User: A glutamate sits among greasy side chains on the strands of my target, a DUF3301 domain-containing protein from Saccharospirillum. How does this minibinder meet that surface?

Target: MLSNETLILILVFAAFGAWFWHHLGIRQVALGHARRTLKEEGVQLLDQSIILARIRPCRSDETLFAFKRYYQFEFTSIGDRRFLGWVIMVGRKLEKVEMQPYNERNWLQ

Starting binder: SLKELLAIQIRKFIRLIRIYAEFMRDLERYNEEAEENGTMNSEEYLRYFRRAVRYQRFLESEMARTALKMFVLIVQILAQ

Backbone model:
């Protein structure tokens, strides 16, 4: 028979497991945003990869508590030169996508 | 025994959490130094970045695999 301590341990592990899967799911959402933005700009995401560079708790108008996640990715414009970009997420919502200037002289032409 | 196997996986998972936390602190420090020194576009930084991407993926994979093993063991213990 299960003790109250064993039940609490199982619930803690289940809660952490759900949180961890949620955490990994947000990375996929961020990657999707990066891919869309890069396709619109006509540039390529290198290695189809993104890294979580920073995570901070924050307060949201929609919820009392959320996490702000800073994802960093690498892209290329002209094959040889590599540039960095960032996807900032608050919870599951996109806050913004930033990109290093990759074609500064030609961006008005 | 199943309980001993579960204890091994729990200890491994806790170690992985610690390693991941240390990695995140090291990554943040390295990025702050690279930004301050203006080396974010250097070949050295980009090589580090690519290694860091692979390492973070590896750690998350190990954590997911360990968590799955713990879940299976818990189910097996409850089925006894």
């Amino acid at each position: 028979m299960l003790s109250n301590e064993t039940l609490i341990l199982i619930l803690v592990f289940a809660a952490f497991g759900a949180w961890f899967w949620h955490h990994l799911g947000i990375r996929q959402v961020a990657l999707g945003h990066a891919r869309r933005t890069l396709k619109e700009e006509g540039v390529q995401l290198l290695d189809q990869s993104i890294i979580l560079a920073r995570i901070r708790p924050c307060r949201s108008d929609e919820t009392l508590f959320a996490f702000k996640r800073y994802y960093q990715f690498e892209f290329t414009s002209i094959g040889d030169r590599r540039f960095l970009g960032w996807v900032i997420m608050v919870g599951r919502k996109l806050e913004k996508v930033e990109m290093q200037p990759y074609n500064e002289r030609n961006w008005l032409q | 025994s199943l309980k001993e196997l579960l204890a091994i996986q729990i200890r491994k998972f806790i170690r992985l959490i610690r390693i991941y936390a240390e990695f995140m602190r090291d990554l943040e420090r390295y990025n702050e130094e690279a930004e301050e020194n203006g080396t974010m576009n250097s070949e050295e930084y980009l090589r580090y970045f690519r290694r860091a991407v692979r390492y973070q993926r590896f750690l998350e994979s190990e954590m997911a695999r360990t968590a799955l093993k713990m879940f299976v063991l818990i189910v097996q213990i409850l089925a006894q």

Model: That glutamate is the target's Glu74, near its Ile51, Gln72 and Leu84. The binder lays two helices across these strands and along a helical stretch bearing the target's Phe13, Phe16 and Phe20. All structures and outcomes here are computed, so they are plausible but unverified by measurement.

User: True or false: F49K with V53A, both in the binder's second helix, weakens predicted binding.

Model: True, this mutant is predicted to bind more weakly than the starting design, which remains the current lead. The binder's Phe49 rests against the target's Ile51, Gln72, Phe73 and Glu74, whereas lysine reaches only Glu74. Ala53 still touches Ile51 with a smaller side chain. Reduced coverage of the strands may be the cost, though neither substitution is isolated.

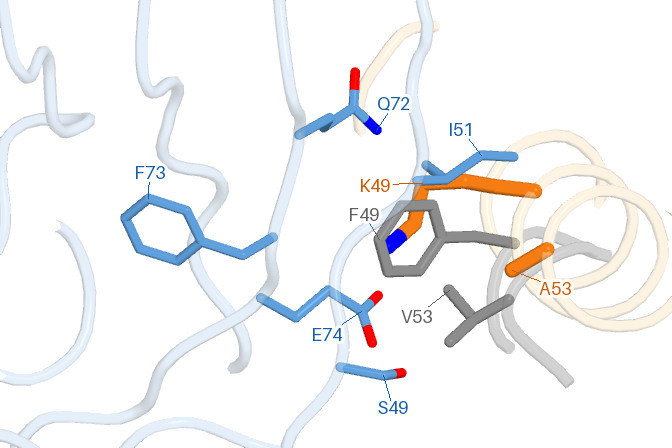
F49K and V53A near the target's Ile51, Gln72, Phe73 and Glu74, with old side chains gray, new ones orange and target residues blue. Each close-up shows one of several predicted models, with close polar atoms joined by dashes; some don't hold up in repeat predictions, and the text doesn't count them.

User: Would M63Y tighten or loosen the modelled grip?

Model: Neither, likely. Methionine and tyrosine at this second-helix position both lean on the target's Phe20. The added ring finds no new partner, and the substitution is not kept.

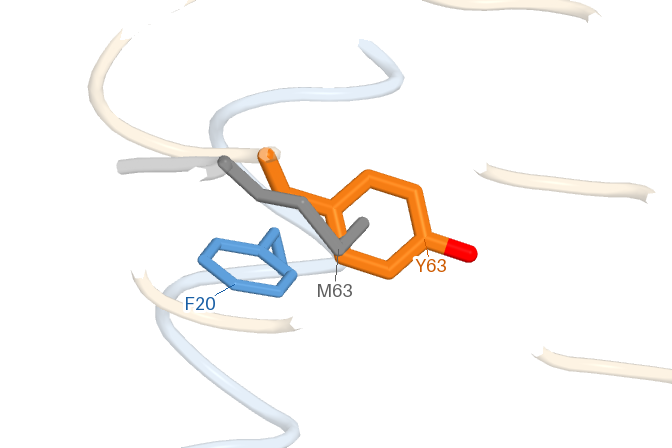
M63Y beside the target's Phe20.

User: Were the binder to carry E60L, how would it fare against the current lead?

Model: Likely on par, so the lead stands. The binder's Glu60, in the second helix, touches the target's Leu24 and forms a salt bridge with its Arg27. Leucine keeps only the Leu24 contact, which suggests the bridge is dispensable.

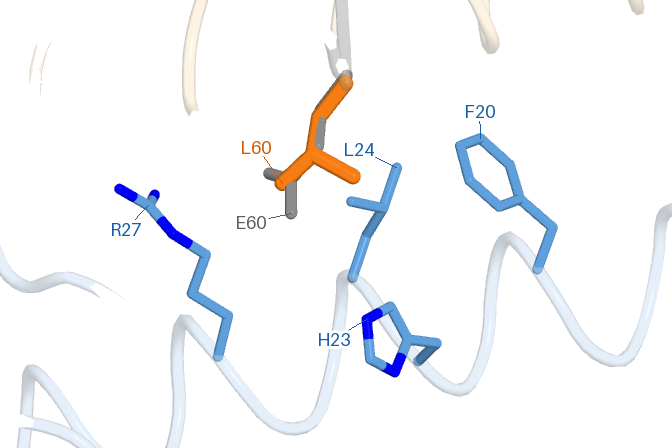
E60L with the target's Phe20, His23, Leu24 and Arg27.

User: True or false: F49Y with Q56L lowers predicted affinity.

Model: True, the predicted drop is large, and no reliable bound arrangement emerges. In the current lead, the binder's Gln56 sits against the target's Ile51 and Leu52 and hydrogen bonds to the Leu52 backbone. A leucine side chain cannot make that bond, while tyrosine adds a hydroxyl to the closely surrounded ring at 49. Either could be responsible.

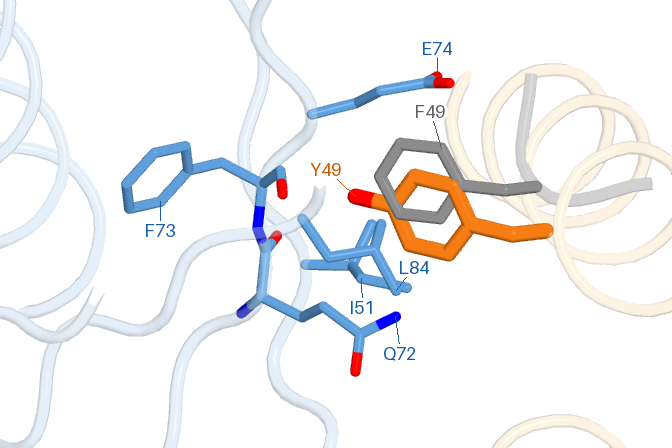
F49Y with the target's Ile51, Gln72, Phe73 and Glu74.

User: Would M24F with L27M, in the first helix, tighten or loosen the grip?

Model: Loosen it, by prediction. The binder's Phe24 keeps methionine's contacts with the target's Leu52 and Ala53 and adds Arg54 and Ile55, while Met27 meets Ile51 and Ala53 as leucine does. However, the binder's Glu28 loses its salt bridge to Arg54, and its Gln56 and Glu60 lose some packing. The reshaped pair may unsettle its neighbours.

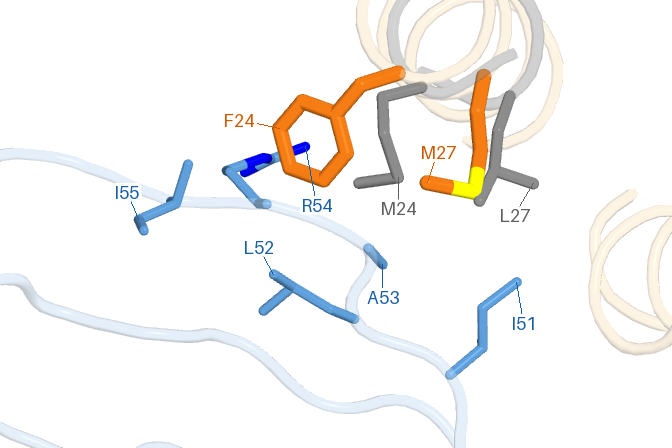
M24F and L27M against the target's Ile51, Leu52, Ala53, Arg54 and Ile55.

User: How would a binder carrying N41L fare?

Model: Likely level with the current lead. In the loop between the binder's helices, Asn41 hydrogen bonds to the target's Gln100. Leucine instead nestles against Gln100 and Phe83, apparently an even trade, and is not adopted.

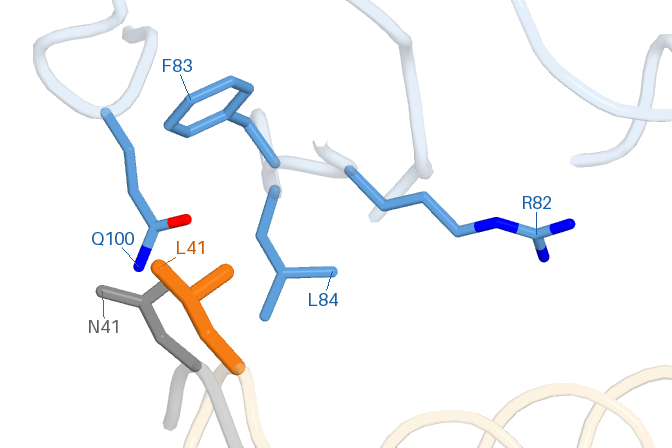
N41L near the target's Phe83 and Gln100.

User: True or false: E60L with M63I makes a weaker predicted binder.

Model: False; predicted binding barely shifts. The binder's Leu60 gives up the target's Leu24 and Arg27 for Phe20, which Ile63 touches just as methionine does. This patch seems to accept several hydrophobic shapes without rewarding them.

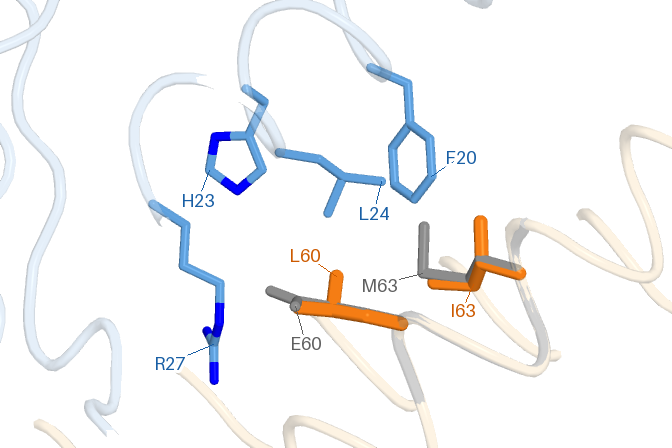
E60L and M63I with the target's Phe20, Leu24 and Arg27.

User: Would L46F with M70F tighten or loosen the modelled grip?

Model: Tighten it, and this mutant becomes the current lead. Near the start of the second helix, the binder's Leu46 touches only the target's Arg82, whereas Phe46 also reaches Glu74 and Leu84. Farther along, Phe70 takes over methionine's contact with the target's Phe13. Broad rings may cover these surfaces better, but the credit cannot be divided.

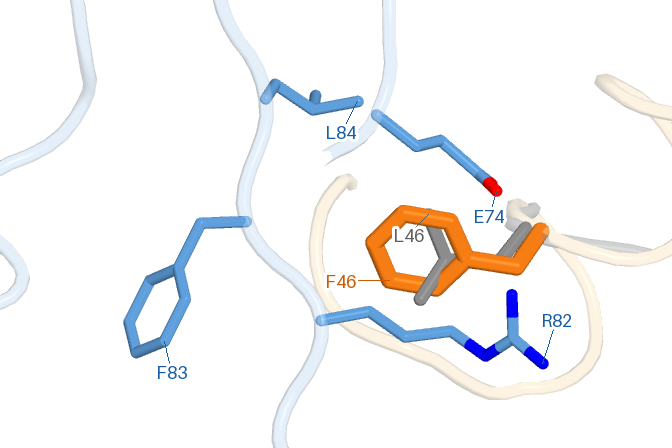
L46F with the target's Glu74, Arg82 and Leu84.

User: Were the binder to carry N31E and E60V, how would it compare?

Model: Likely far worse than the current lead. The binder's Asn31, in the first helix, only grazes the target's Ala53 and Gln72, and glutamate there gains a salt bridge to Arg54. Val60 trades Leu24 and Arg27 for Phe20, while the binder's Gln56 and Met63 lose packing on Leu52 and Phe20 respectively. Since leucine at 60 also forfeits the Arg27 bridge, that loss alone is an unlikely explanation.

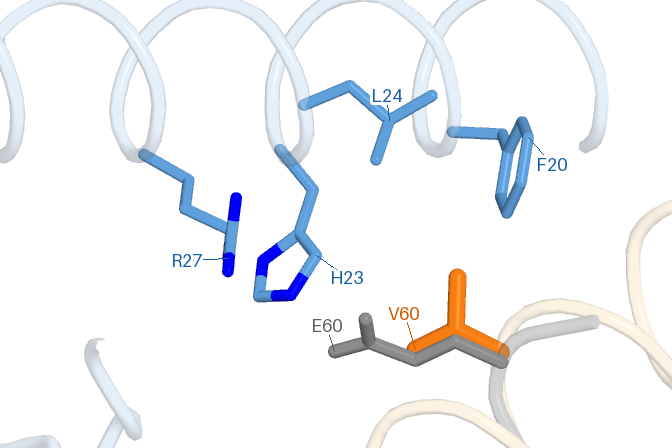
E60V with the target's Phe20, Leu24 and Arg27.

User: True or false: F49E with M63Q weakens predicted binding.

Model: True, and severely, with no dependable placement of the binder. Glutamate at 49 would replace a well-packed ring with a negative charge beside the target's Glu74, and glutamine at 63 would offer a polar group to its Phe20. Repulsion is a reasonable suspect, though unproven.

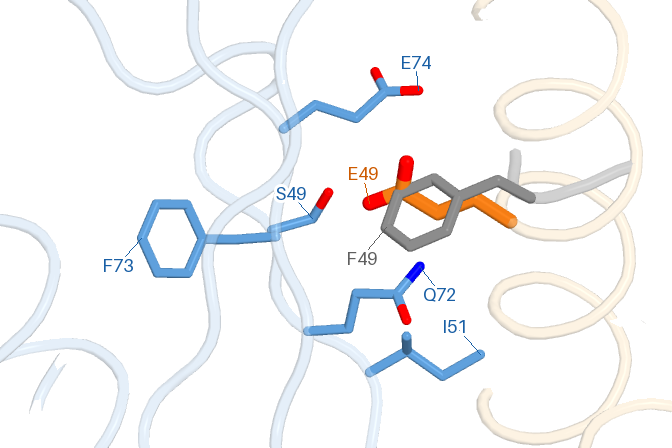
F49E laid onto the earlier design's pose, near the target's Ile51, Gln72 and Glu74.

User: Would F13Q with I74M tighten or loosen the grip?

Model: Tighten it, the predictions say, making this the current lead. The binder's first-helix Phe13 has no consistent target contact in the preceding lead, but Gln13 lies against the target's Phe13 and Phe16. The binder's Met74 keeps isoleucine's contact with Ile10. Its Ile14, Ile17 and Phe70 also gain the target's Phe13, Phe16 and Ile10 respectively, so the two substitutions together may let the helices settle closer.

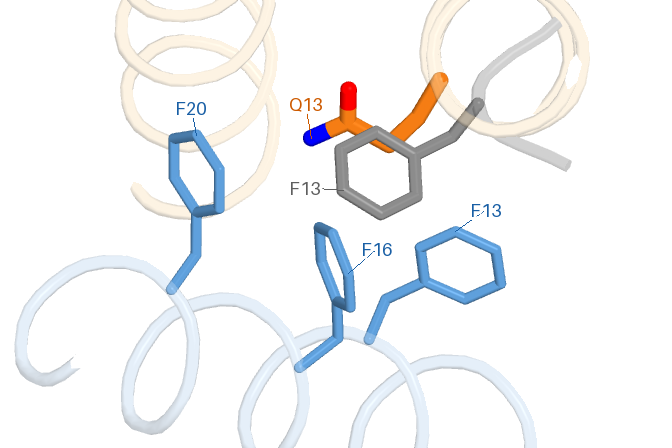
F13Q with the target's Phe13, Phe16 and Phe20.

User: How would a binder with F46N fare?

Model: Likely on par with the current lead, which keeps Phe46. Asparagine merely brushes the target's Glu74 and Arg82 and misses Leu84, and two distant contacts also lapse. The ring at 46 thus seems unnecessary here, hinting that Phe70 matters more in the earlier pair.

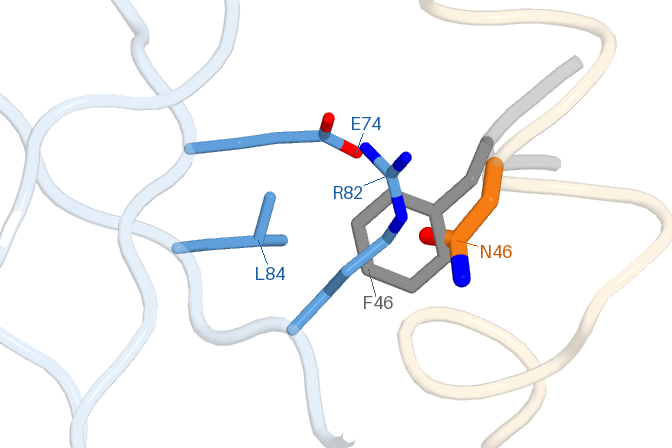
F46N with the target's Glu74, Arg82 and Leu84.

User: True or false: N31S with E60K lowers predicted affinity.

Model: True, by a wide margin, and no credible bound structure appears. The binder's Glu60 rests on the target's Phe20 and Leu24 in the current lead, and lysine would bring positive charge near Arg27. Yet both mutants that alter the binder's Asn31 fare badly, so it may matter more than its faint contacts imply.

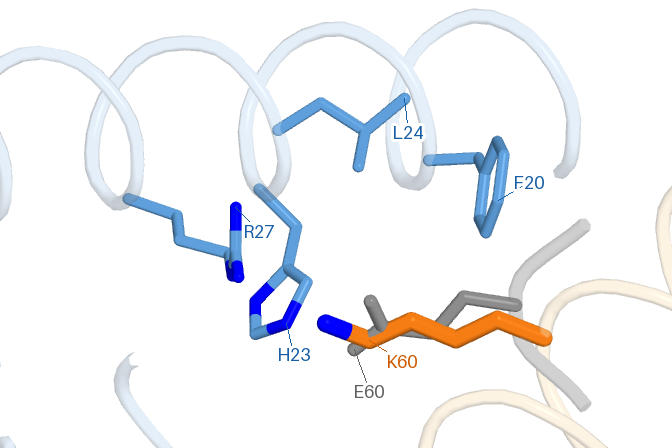
E60K with the target's Phe20, Leu24 and Arg27.

User: Would F49R tighten or loosen the modelled grip?

Model: Tighten it, and this mutant takes over as the current lead. Arginine gives up phenylalanine's contact with the target's Ile51 but still lies along Gln72, Phe73 and Glu74. It adds a salt bridge to Glu74 and hydrogen bonds to Gln72, including its backbone. The earlier lysine, paired with V53A, makes none of these bonds, so arginine's flat, multi-donor tip probably matters beyond its charge.

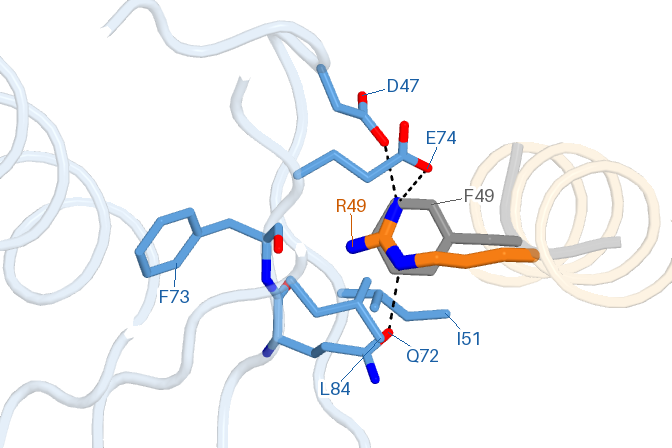
F49R with the target's Ile51, Gln72, Phe73 and Glu74.

User: Were the binder to carry M40L, how would it do?

Model: Likely the same as the current lead, which stays. Both side chains reach from the binder's loop to the target's Leu84, and their similar greasy bulk seems interchangeable.

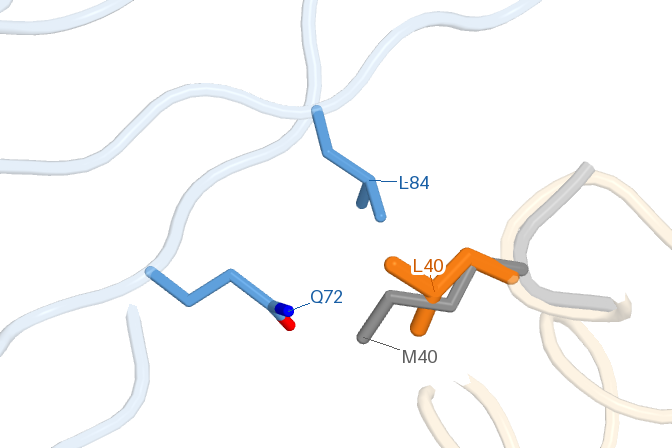
M40L near the target's Gln72 and Leu84.

User: True or false: E60N makes a weaker predicted binder.

Model: False; the prediction hardly moves, and Glu60 stays. Asparagine retains the target's Leu24 but loses Phe20 and the Arg27 salt bridge, while the binder's Arg49 picks up Leu84 and its Met63 picks up Phe16. Again, a neutral residue appears adequate.

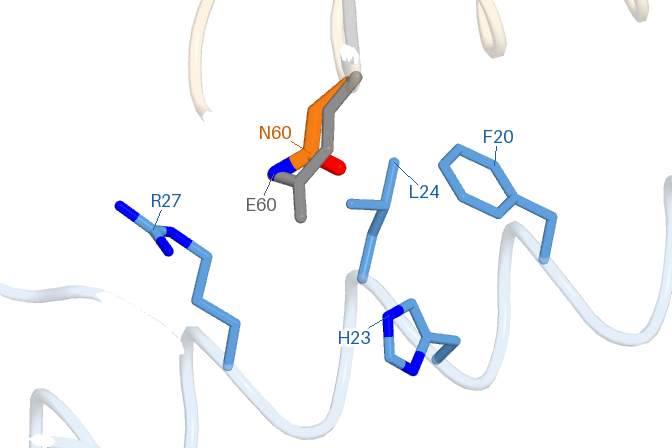
E60N with the target's Phe20, Leu24 and Arg27.

User: Would R49D with F70Y tighten or loosen the grip?

Model: Loosen it greatly, by prediction, leaving no trustworthy complex. Aspartate would remove the binder's Arg49 bonds and face the target's Glu74 with like charge. Tyrosine would add a hydroxyl where the binder's Phe70 meets the target's nonpolar Ile10, Phe13 and Ala14. Both are plausible liabilities.

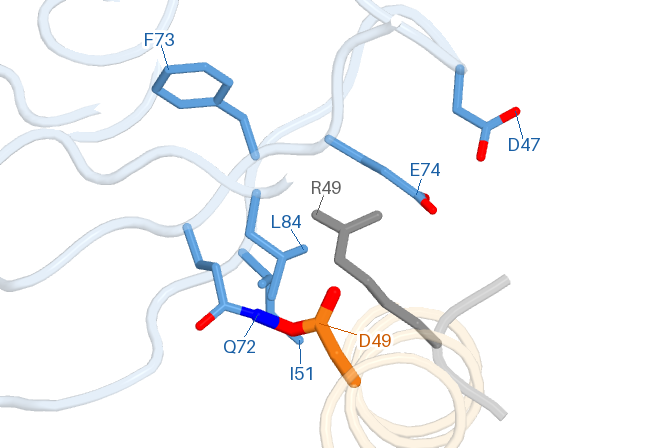
R49D with the target's Gln72, Phe73 and Glu74.

User: How would a binder carrying A52S compare?

Model: Likely even with the current lead, so it is not kept. Alanine and serine at this second-helix position both just skim the target's Ile51, and the hydroxyl finds no bonding partner on the target.

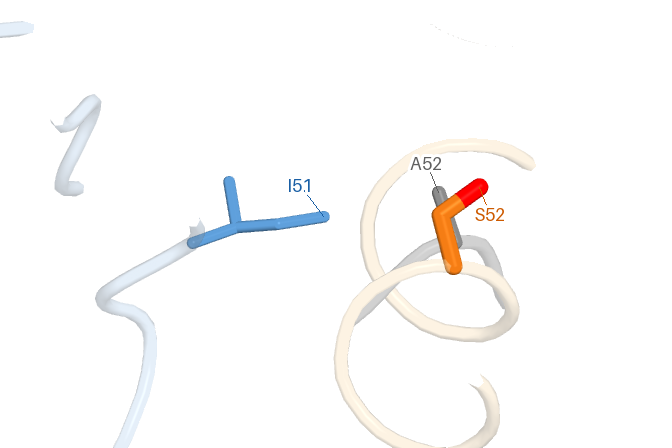
A52S beside the target's Ile51.

User: True or false: R49F with F70M weakens predicted binding.

Model: True, these returns to starting residues are predicted to bind far more weakly. The binder's Phe49 regains the target's Ile51 but loses the polar bonds to Gln72 and Glu74. Met70 holds only the target's Phe13, from which the binder's Ile10, Gln13 and Ile14 slip away. Both ends of the interface seem to suffer.

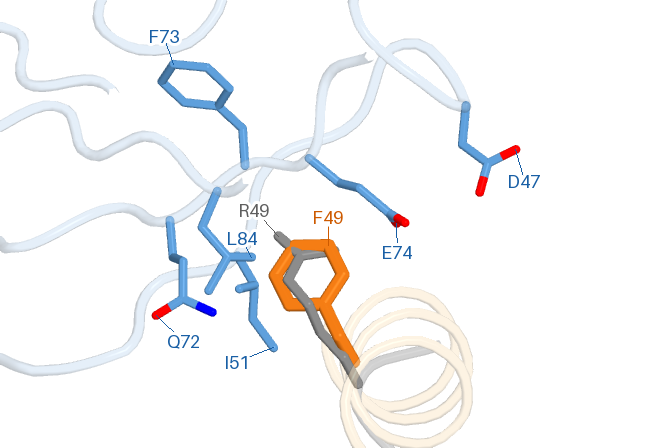
R49F with the target's Ile51, Gln72, Phe73 and Glu74.

User: Which design comes out best?

Model: The one carrying F13Q, L46F, F49R, M70F and I74M, predicted to bind far better than the starting design, with a confidently modelled interface.

Final binder: SLKELLAIQIRKQIRLIRIYAEFMRDLERYNEEAEENGTMNSEEYFRYRRRAVRYQRFLESEMARTALKFFVLMVQILAQ

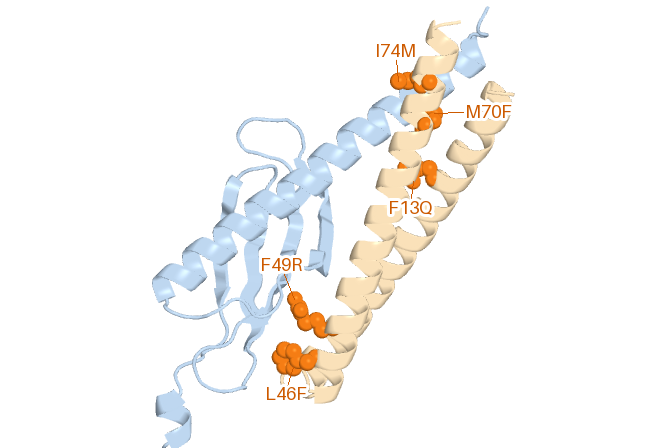
The whole final complex, with the target pale blue, the binder pale orange and side chains that differ from the start as orange spheres.

User: So what does this target want from a binder?

Model: On the strands, the predictions favor arginine at binder position 49, bonding to the target's Gln72 and Glu74. It is the only gain traced to a single substitution. They also favor retaining the binder's Met24, Leu27, Val53 and Gln56 around the target's Ile51 to Ala53, although these change only in pairs.

On the target's helical stretch, they favor close, largely hydrophobic packing: the binder's Phe70 over Ile10, Phe13 and Ala14, supported by its Gln13 and Met74. Binder positions 40, 41, 46, 52, 60 and 63 tolerate the single substitutions tried, without gain.

The predictions argue against acids at 49, extra bulk at 24, replacing the hydrogen-bonding Gln56, and changing Asn31 together with Glu60, though each warning rests on paired substitutions. Across these mutants, an added contact or salt bridge is no guarantee of better predicted binding, particularly when neighbouring contacts give way.